# Editing a nanobody against a bacterial cyclophilin-like domain

The starting design was a 125-residue nanobody, numbered sequentially, modelled against a bacterial cyclophilin-like domain-containing protein.

Target: MKIKISIEGGDVLTATMEDNSAARDFVSLLPITLEMNDFAGTEKAAGSLPKNLSTEDAPQGHKPEAGDLAHYAPWNNLAAFYKADKYAGGLVLLGRIDGDPSALDIAYSITVTIEQLN

Starting design: QVQLQESGGGTVQPGGSLKLSCSAAPEITSSINSMGWFRQAPGQEREFVAGISWSDSYTYYADSVKGRFTISRDNAMNAVYLQMNSVKAEDTAVYYCAATVLWTTGGIIILRMYWGQGTQVTVSS

Backbone model:
Amino acid sequence: MKIKISIEGGDVLTATMEDNSAARDFVSLLPITLEMNDFAGTEKAAGSLPKNLSTEDAPQGHKPEAGDLAHYAPWNNLAAFYKADKYAGGLVLLGRIDGDPSALDIAYSITVTIEQLN
Amino acid sequence: QVQLQESGGGTVQPGGSLKLSCSAAPEITSSINSMGWFRQAPGQEREFVAGISWSDSYTYYADSVKGRFTISRDNAMNAVYLQMNSVKAEDTAVYYCAATVLWTTGGIIILRMYWGQGTQVTVSS
């Protein structure tokens, strides 16, 4: 499963989604437009999603790497990492950006539209 | 325009209690998806504290505050509260109210975040 991530006024990225419950639930929300804030200089993060994503098959946490798309279950959001960060409990890998995530390495908030590609 | 307004910050002794409040402006209240609290200590990154879903009142907590903090809401006031009990020195931070606002345009879900200006909580012995 692939998705397209269109940055308003910027690049278009694609990502390959994981085969897990949270990733399938996230894909079911598409198309979606998200305002994403910069956090820690490592990620863009959105607000809480309109439904809870199932984490029944998820490990306890994840150590994010550059290019990871993740769900932070305690806030029920989407985060897109452009740099690695520390292990976080409750973080669930949803997918990975295909190629270079550096288009996300912008100090200010961005708006993205995400849609299925097949 | 102020969309979220925090109150209740102050100084509290270790082991004490404090209650924070945040109210949403009428302009966004019909579109609120969730509200919550984040905090940022000096030299630290902003971190999630607690959240509550508007549709079913499901609550979320960071591990560091579970069992000590309680988030609640007031439907009539479109407000959220953070009851802080058994506070520790590590709870010293600026606490920010956040709201996730959602609507649909042309079959696309639109999700935005609003932030309050923050309220200081200081735990000192």
């Amino acid at each position: 499963m692939k998705i397209k991530i269109s940055i308003e006024g910027g690049d278009v990225l694609t990502a390959t989604m994981e085969d897990n419950s949270a990733a399938r639930d996230f894909v079911s929300l598409l198309p979606i437009t998200l305002e994403m804030n910069d956090f820690a200089g490592t990620e863009k993060a959105a607000g809480s999603l309109p439904k809870n994503l199932s984490t029944e098959d998820a490990p306890q946490g994840h150590k994010p790497e550059a290019g990871d798309l993740a769900h932070y279950a305690p806030w029920n959001n989407l985060a897109a990492f452009y740099k690695a960060d520390k292990y976080a409990g409750g973080l669930v890998l949803l997918g990975r950006i295909d190629g270079d995530p550096s288009a996300l390495d912008i100090a200010y908030s961005i708006t993205v539209t995400i849609e299925q590609l097949n | 325009q102020v969309q979220l307004q925090e109150s209740g910050g102050g100084t509290v002794q270790p082991g004490g209690s404090l209650k924070l409040s945040c109210s949403a402006a009428p302009e966004i209240t019909s579109s609120i998806n969730s509200m919550g609290w984040f905090r940022q200590a000096p030299g630290q990154e902003r971190e999630f504290v607690a959240g509550i879903s508007w549709s079913d009142s499901y609550t979320y907590y960071a591990d560091s505050v579970k069992g000590r903090f309680t988030i609640s809401r007031d439907n009539a006031m479109n407000a959220v509260y953070l009851q802080m009990n058994s506070v520790k020195a590590e709870d010293t931070a600026v606490y920010y109210c956040a709201a996730t606002v959602l609507w649909t345009t042309g079959g696309i879900i639109i999700l935005r975040m609003y932030w309050g200006q923050g309220t200081q909580v200081t735990v000192s012995s």

Its CDR3 ran along a target strand, with I109 and L111 making backbone hydrogen bonds to the target's P31, T33 and E35. Binder residues N33 and T100 hydrogen-bonded to the target's S48 loop, while framework F38 and F48 lay against target W75. Structures and outcomes were all computed, with nothing measured experimentally.

## T to S at position 100, L to V at 111, M to E at 113

Predicted binding improved over the start. In CDR3, E113 traded a backbone bond to target E35 for hydrogen bonds to target N37 and W75, plausible partners for a carboxylate. V111 kept the strand pairing and touched target I32 instead of L49, while S100 preserved threonine's contacts. Binder R112 also met target E35. No edit could be credited alone, but together they became the incumbent.

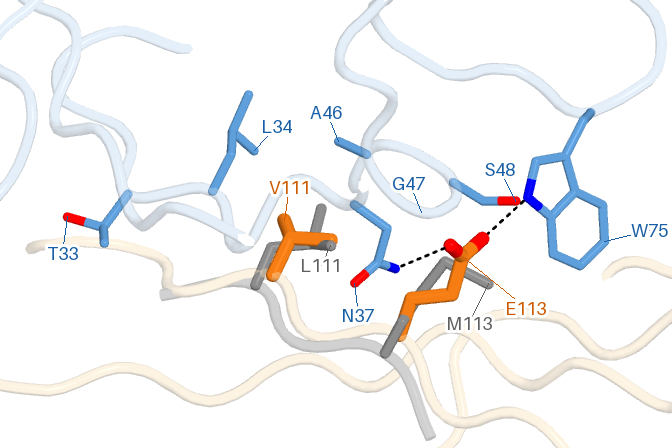
L to V at 111 and M to E at 113 near target L34, N37 and W75, with old side chains gray, new ones orange and the target blue. The close-ups each come from a single predicted structure, whose polar contacts are dashed; only those that persist from model to model count as bonds in the text.

## S to A at position 100, L to I at 102, I to L at 109

Binding to the target probably deteriorated sharply. Lacking a hydroxyl, A100 lost the hydrogen bond to target S48 and the contact with G47. L109 lost target P50, although I102 still touched it. Either loss could have mattered, and the incumbent stayed.

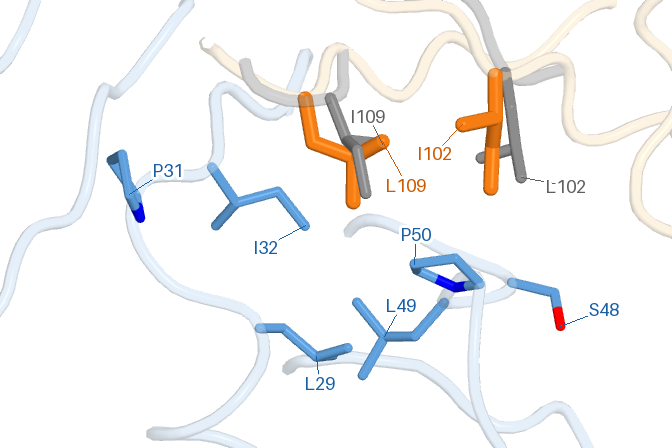
I to L at 109 and L to I at 102 near target I32 and P50.

## G to R at position 36, G to P at 51, Y to L at 60

This combination was predicted to reduce affinity greatly. R36 in CDR1 gained hydrogen bonds to target G47 and S48, but binder A98 and E113 lost their contacts with target W75, suggesting crowding. In CDR2, P51 only grazed target P74, and L60 rested on it as tyrosine had. The edits were dropped.

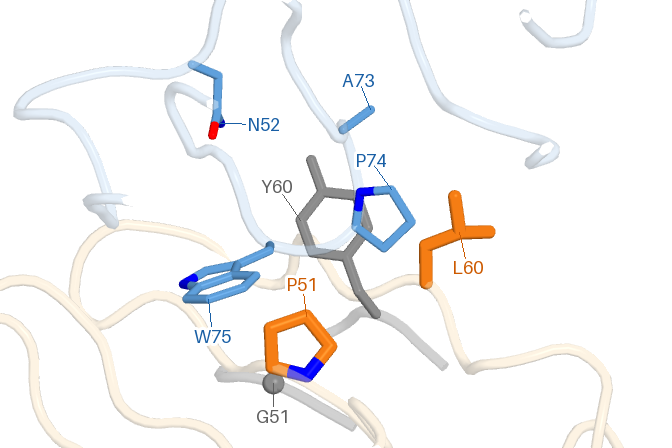
Y to L at 60 and G to P at 51 near target P74 and W75.

## S to G at position 57, S to T at 100, R to K at 112

These edits impaired modelled binding and were discarded. K112 lost arginine's salt bridge to target E35, and binder R46 left target F39. T100 actually added a hydrogen bond to target G47, while position 57 made no steady contact either way, so the cause remained uncertain.

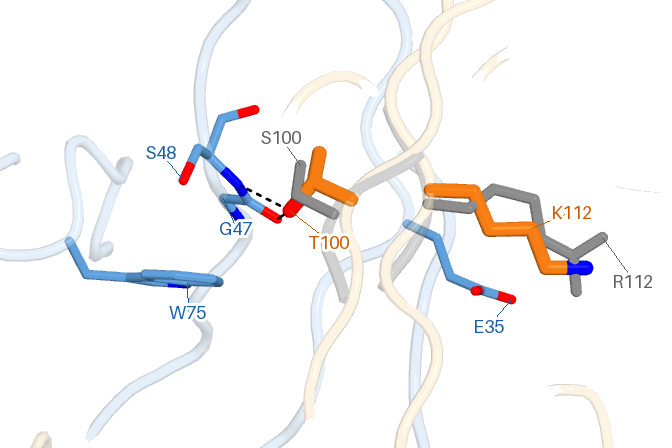
S to T at 100 and R to K at 112 near target E35, G47 and S48.

## Y to F at position 60, L to V at 102, V to Y at 111

The binder was expected to hold the target far less firmly. No reliable pose emerged, so the new contacts were unknown. Tyrosine may have been too bulky where V111 fitted against target I32, L34 and G47, though the other edits could have contributed. None was kept.

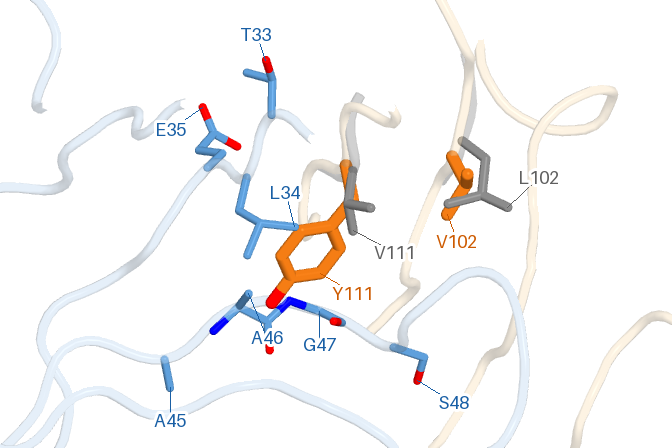
V to Y at 111 and L to V at 102, overlaid on the earlier pose near target L34 and G47.

## S to N at position 100, R to N at 112

The pair made predicted binding much weaker, with no dependable placement, and was set aside. Asparagine may have fitted poorly in serine's spot against target G47 and S48, and at 112 it had no charge to offer target E35.

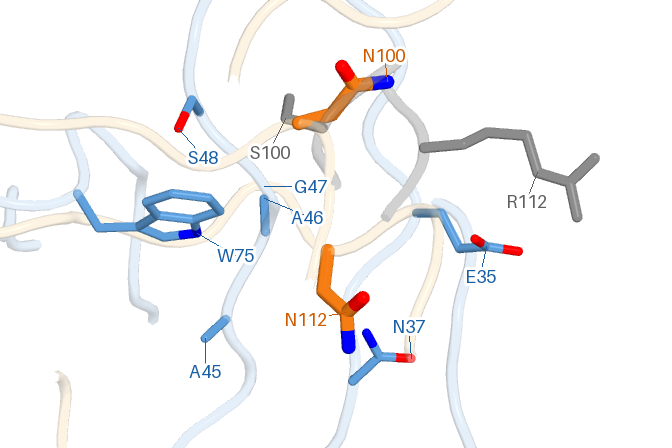
S to N at 100 and R to N at 112, overlaid on the earlier pose near target E35 and S48.

## N to W at position 33, I to F at 109

Computed binding deteriorated versus the incumbent, which stayed. W33 lay against target S48 and P50 but gave up asparagine's hydrogen bonds to the S48 and L49 backbone, apparently a poor trade. F109 retained isoleucine's contacts, although binder V111 lost target I32.

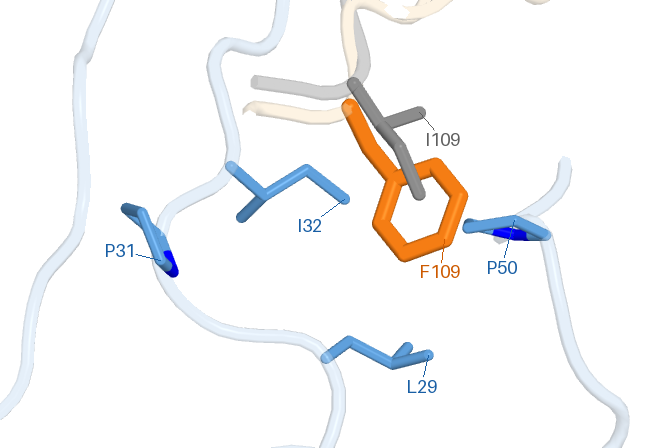
I to F at 109 near target P31, I32 and P50.

## S to G at position 34, Y to R at 60, R to P at 112

Binding probably fell steeply, and the variant, which had no trustworthy pose, was dropped. Glycine removed a side chain that had touched target W75, and arginine brought charge to nonpolar target P74. Proline removed the salt bridge to target E35 and may have distorted the CDR3 strand.

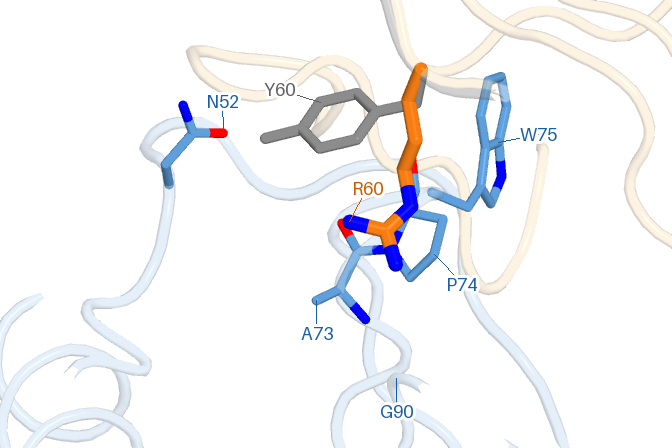
Y to R at 60, overlaid on the earlier pose near target P74 and W75.

## N to D at position 33, S to N at 100

This change was predicted to lower affinity severely, leaving the pose uncertain and the incumbent in place. Both original residues had hydrogen-bonded to the target's backbone at S48. Aspartate cannot normally donate such a bond as asparagine does, which may have compounded a poor fit at 100.

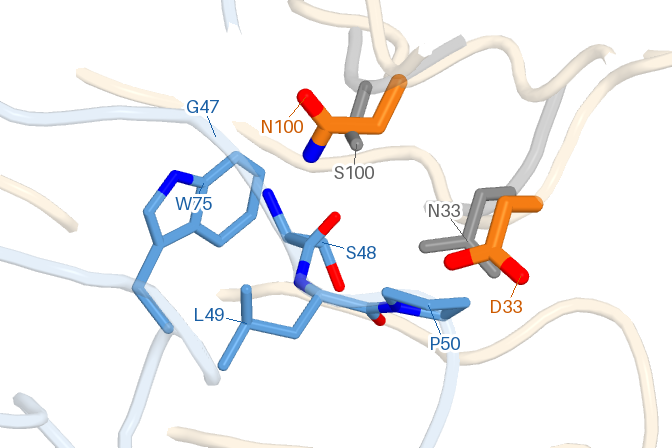
S to N at 100 and N to D at 33 near target S48 and L49.

## L to A at position 102, I to L at 110, R to T at 112

These CDR3 edits badly impaired modelled binding and were not retained. With no convincing pose, the reasons were guesswork: alanine offered less surface to target P50, leucine reshaped the contact with target T33, and threonine could not form a salt bridge with target E35.

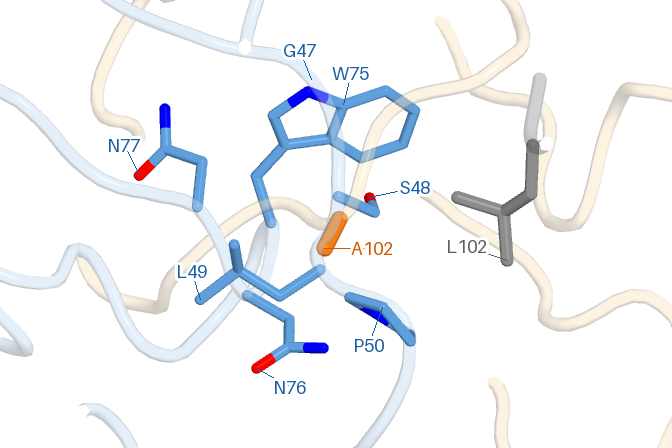
L to A at 102, overlaid on the earlier pose near target L49 and P50.

## S to R at position 53, Y to I at 60

The binder was expected to hold the target more firmly. In CDR2, S53 had made no steady contact, whereas the longer R53 hydrogen-bonded to target N52. I60 kept a nonpolar contact with target P74. The new bond was a plausible explanation, though neither edit was tested alone. This design became the incumbent.

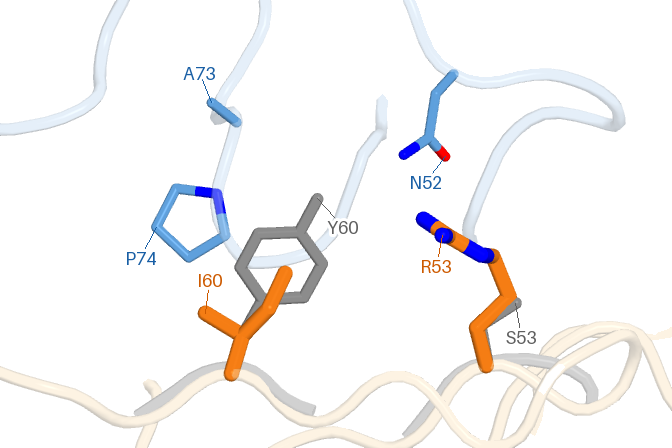
Y to I at 60 and S to R at 53 near target N52 and P74.

## G to L at position 36, R to Y at 53

The pair made predicted binding far weaker and was rejected. Y53 exchanged the bond to target N52 for one to N76. L36 pressed against target W75, while binder S34 and A98 lost contact with that ring. As with arginine earlier, a side chain at 36 seemed to displace its neighbours.

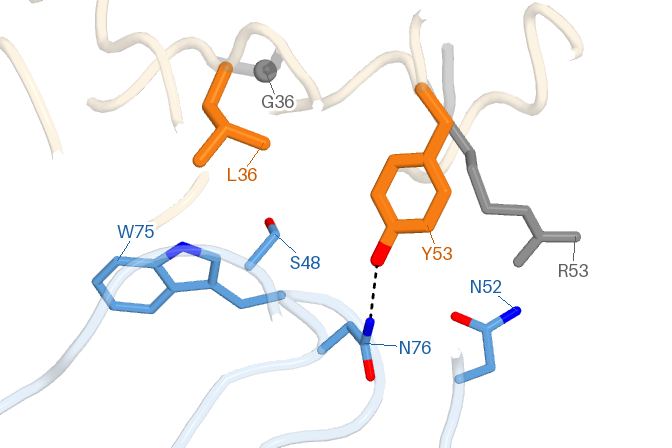
R to Y at 53 and G to L at 36 near target N52, W75 and N76.

## S to T at position 34, S to A at 100

Computed binding dropped far below the incumbent's. T34 added contact with target S48, and binder E113 gained a bond to target G47, but A100 again lost serine's hydrogen bond to target S48. That repeat suggested the hydroxyl mattered. Both serines stayed.

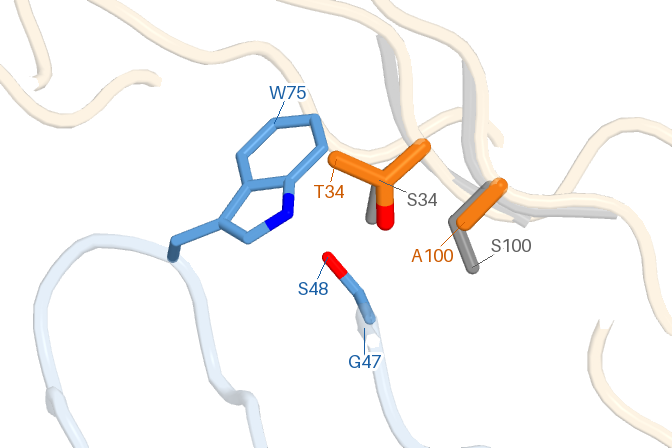
S to A at 100 and S to T at 34 near target S48 and W75.

## N to H at position 33, I to G at 109

Binding probably deteriorated greatly, with no credible pose, and the incumbent remained. Histidine may not have reproduced asparagine's bonds to target S48 and L49. Glycine removed the side chain covering target I32 and P50 and may have loosened the strand pairing.

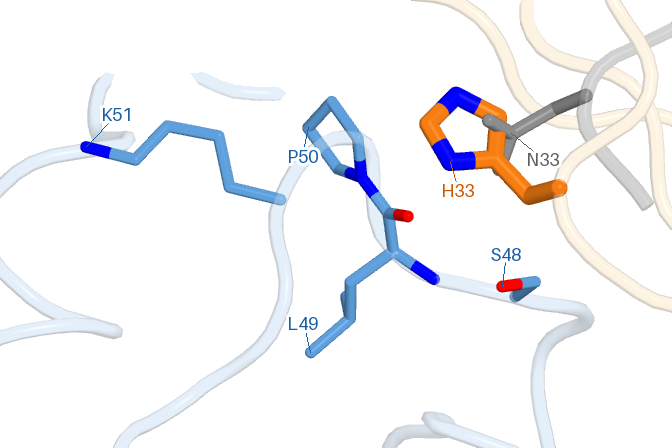
N to H at 33 near target S48, L49 and P50.

## I to T at position 108, R to K at 112

This change was predicted to be roughly affinity-neutral and was not adopted. T108 gave up packing on target P31 and I32 and only brushed T33. K112 lay against target E35, which R112 scarcely reached in this incumbent, so there was no salt bridge to lose.

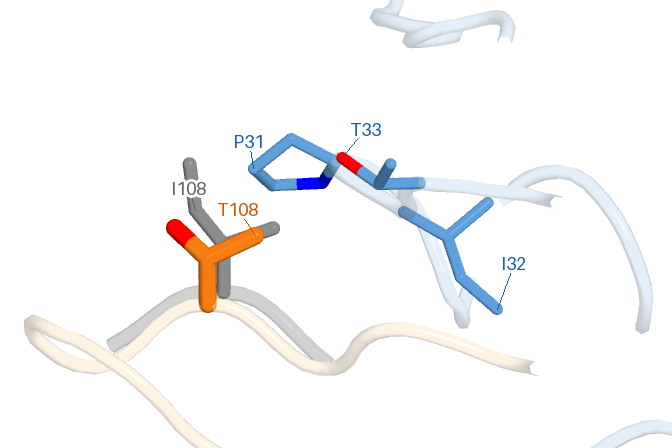
I to T at 108 near target P31, I32 and T33.

## I to V at position 60, S to G at 100

These edits strongly impaired modelled binding, gave no reliable pose and were discarded. Glycine removed the hydroxyl facing target S48, and the shorter valine may have covered target P74 less well.

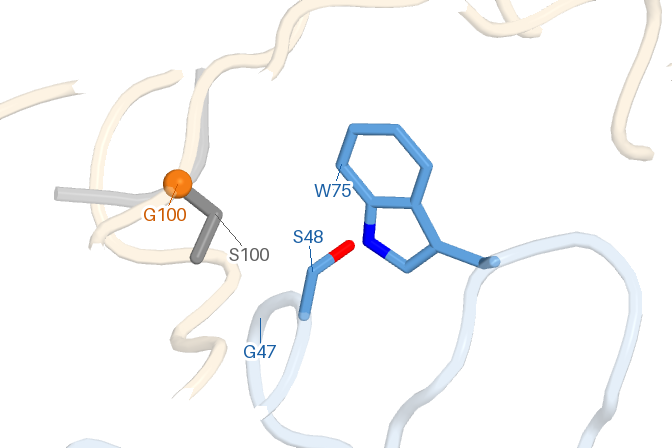
S to G at 100, overlaid on the earlier pose near target G47 and S48.

## The final design and what the target wants

The best design carried R53, I60, S100, V111 and E113. It had a confidently modelled interface and was predicted to bind far better than the start.

Final design: QVQLQESGGGTVQPGGSLKLSCSAAPEITSSINSMGWFRQAPGQEREFVAGIRWSDSYTIYADSVKGRFTISRDNAMNAVYLQMNSVKAEDTAVYYCAASVLWTTGGIIIVREYWGQGTQVTVSS

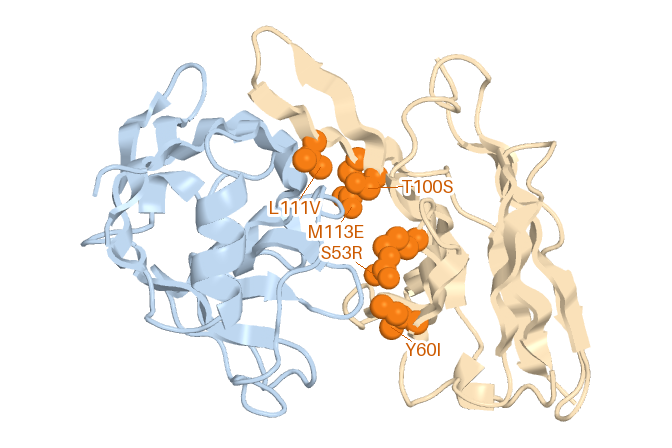
The whole final complex, with the target pale blue, the binder pale orange and side chains that differ from the start as orange spheres.

The predictions favored a CDR3 strand paired with target T33 and E35, with branched nonpolar residues at binder positions 102, 109 and 111 covering target I32, L34 and P50. The target's S48 loop suited small hydrogen-bond donors, namely the binder's N33 and S100. Around target P74 and W75, the favored binder residues were aromatic F38 and F48, small S34 and A98, and nonpolar I60. The binder's R53 and E113 supplied polar reach to target N52 and N37, respectively, while positions 108 and 112 tolerated threonine and lysine together.

Because edits always came in groups, the warnings are inferences. The predictions argued against replacing N33, losing the hydroxyl at 100, stripping the side chain at 109, or adding bulk at 36 or 111.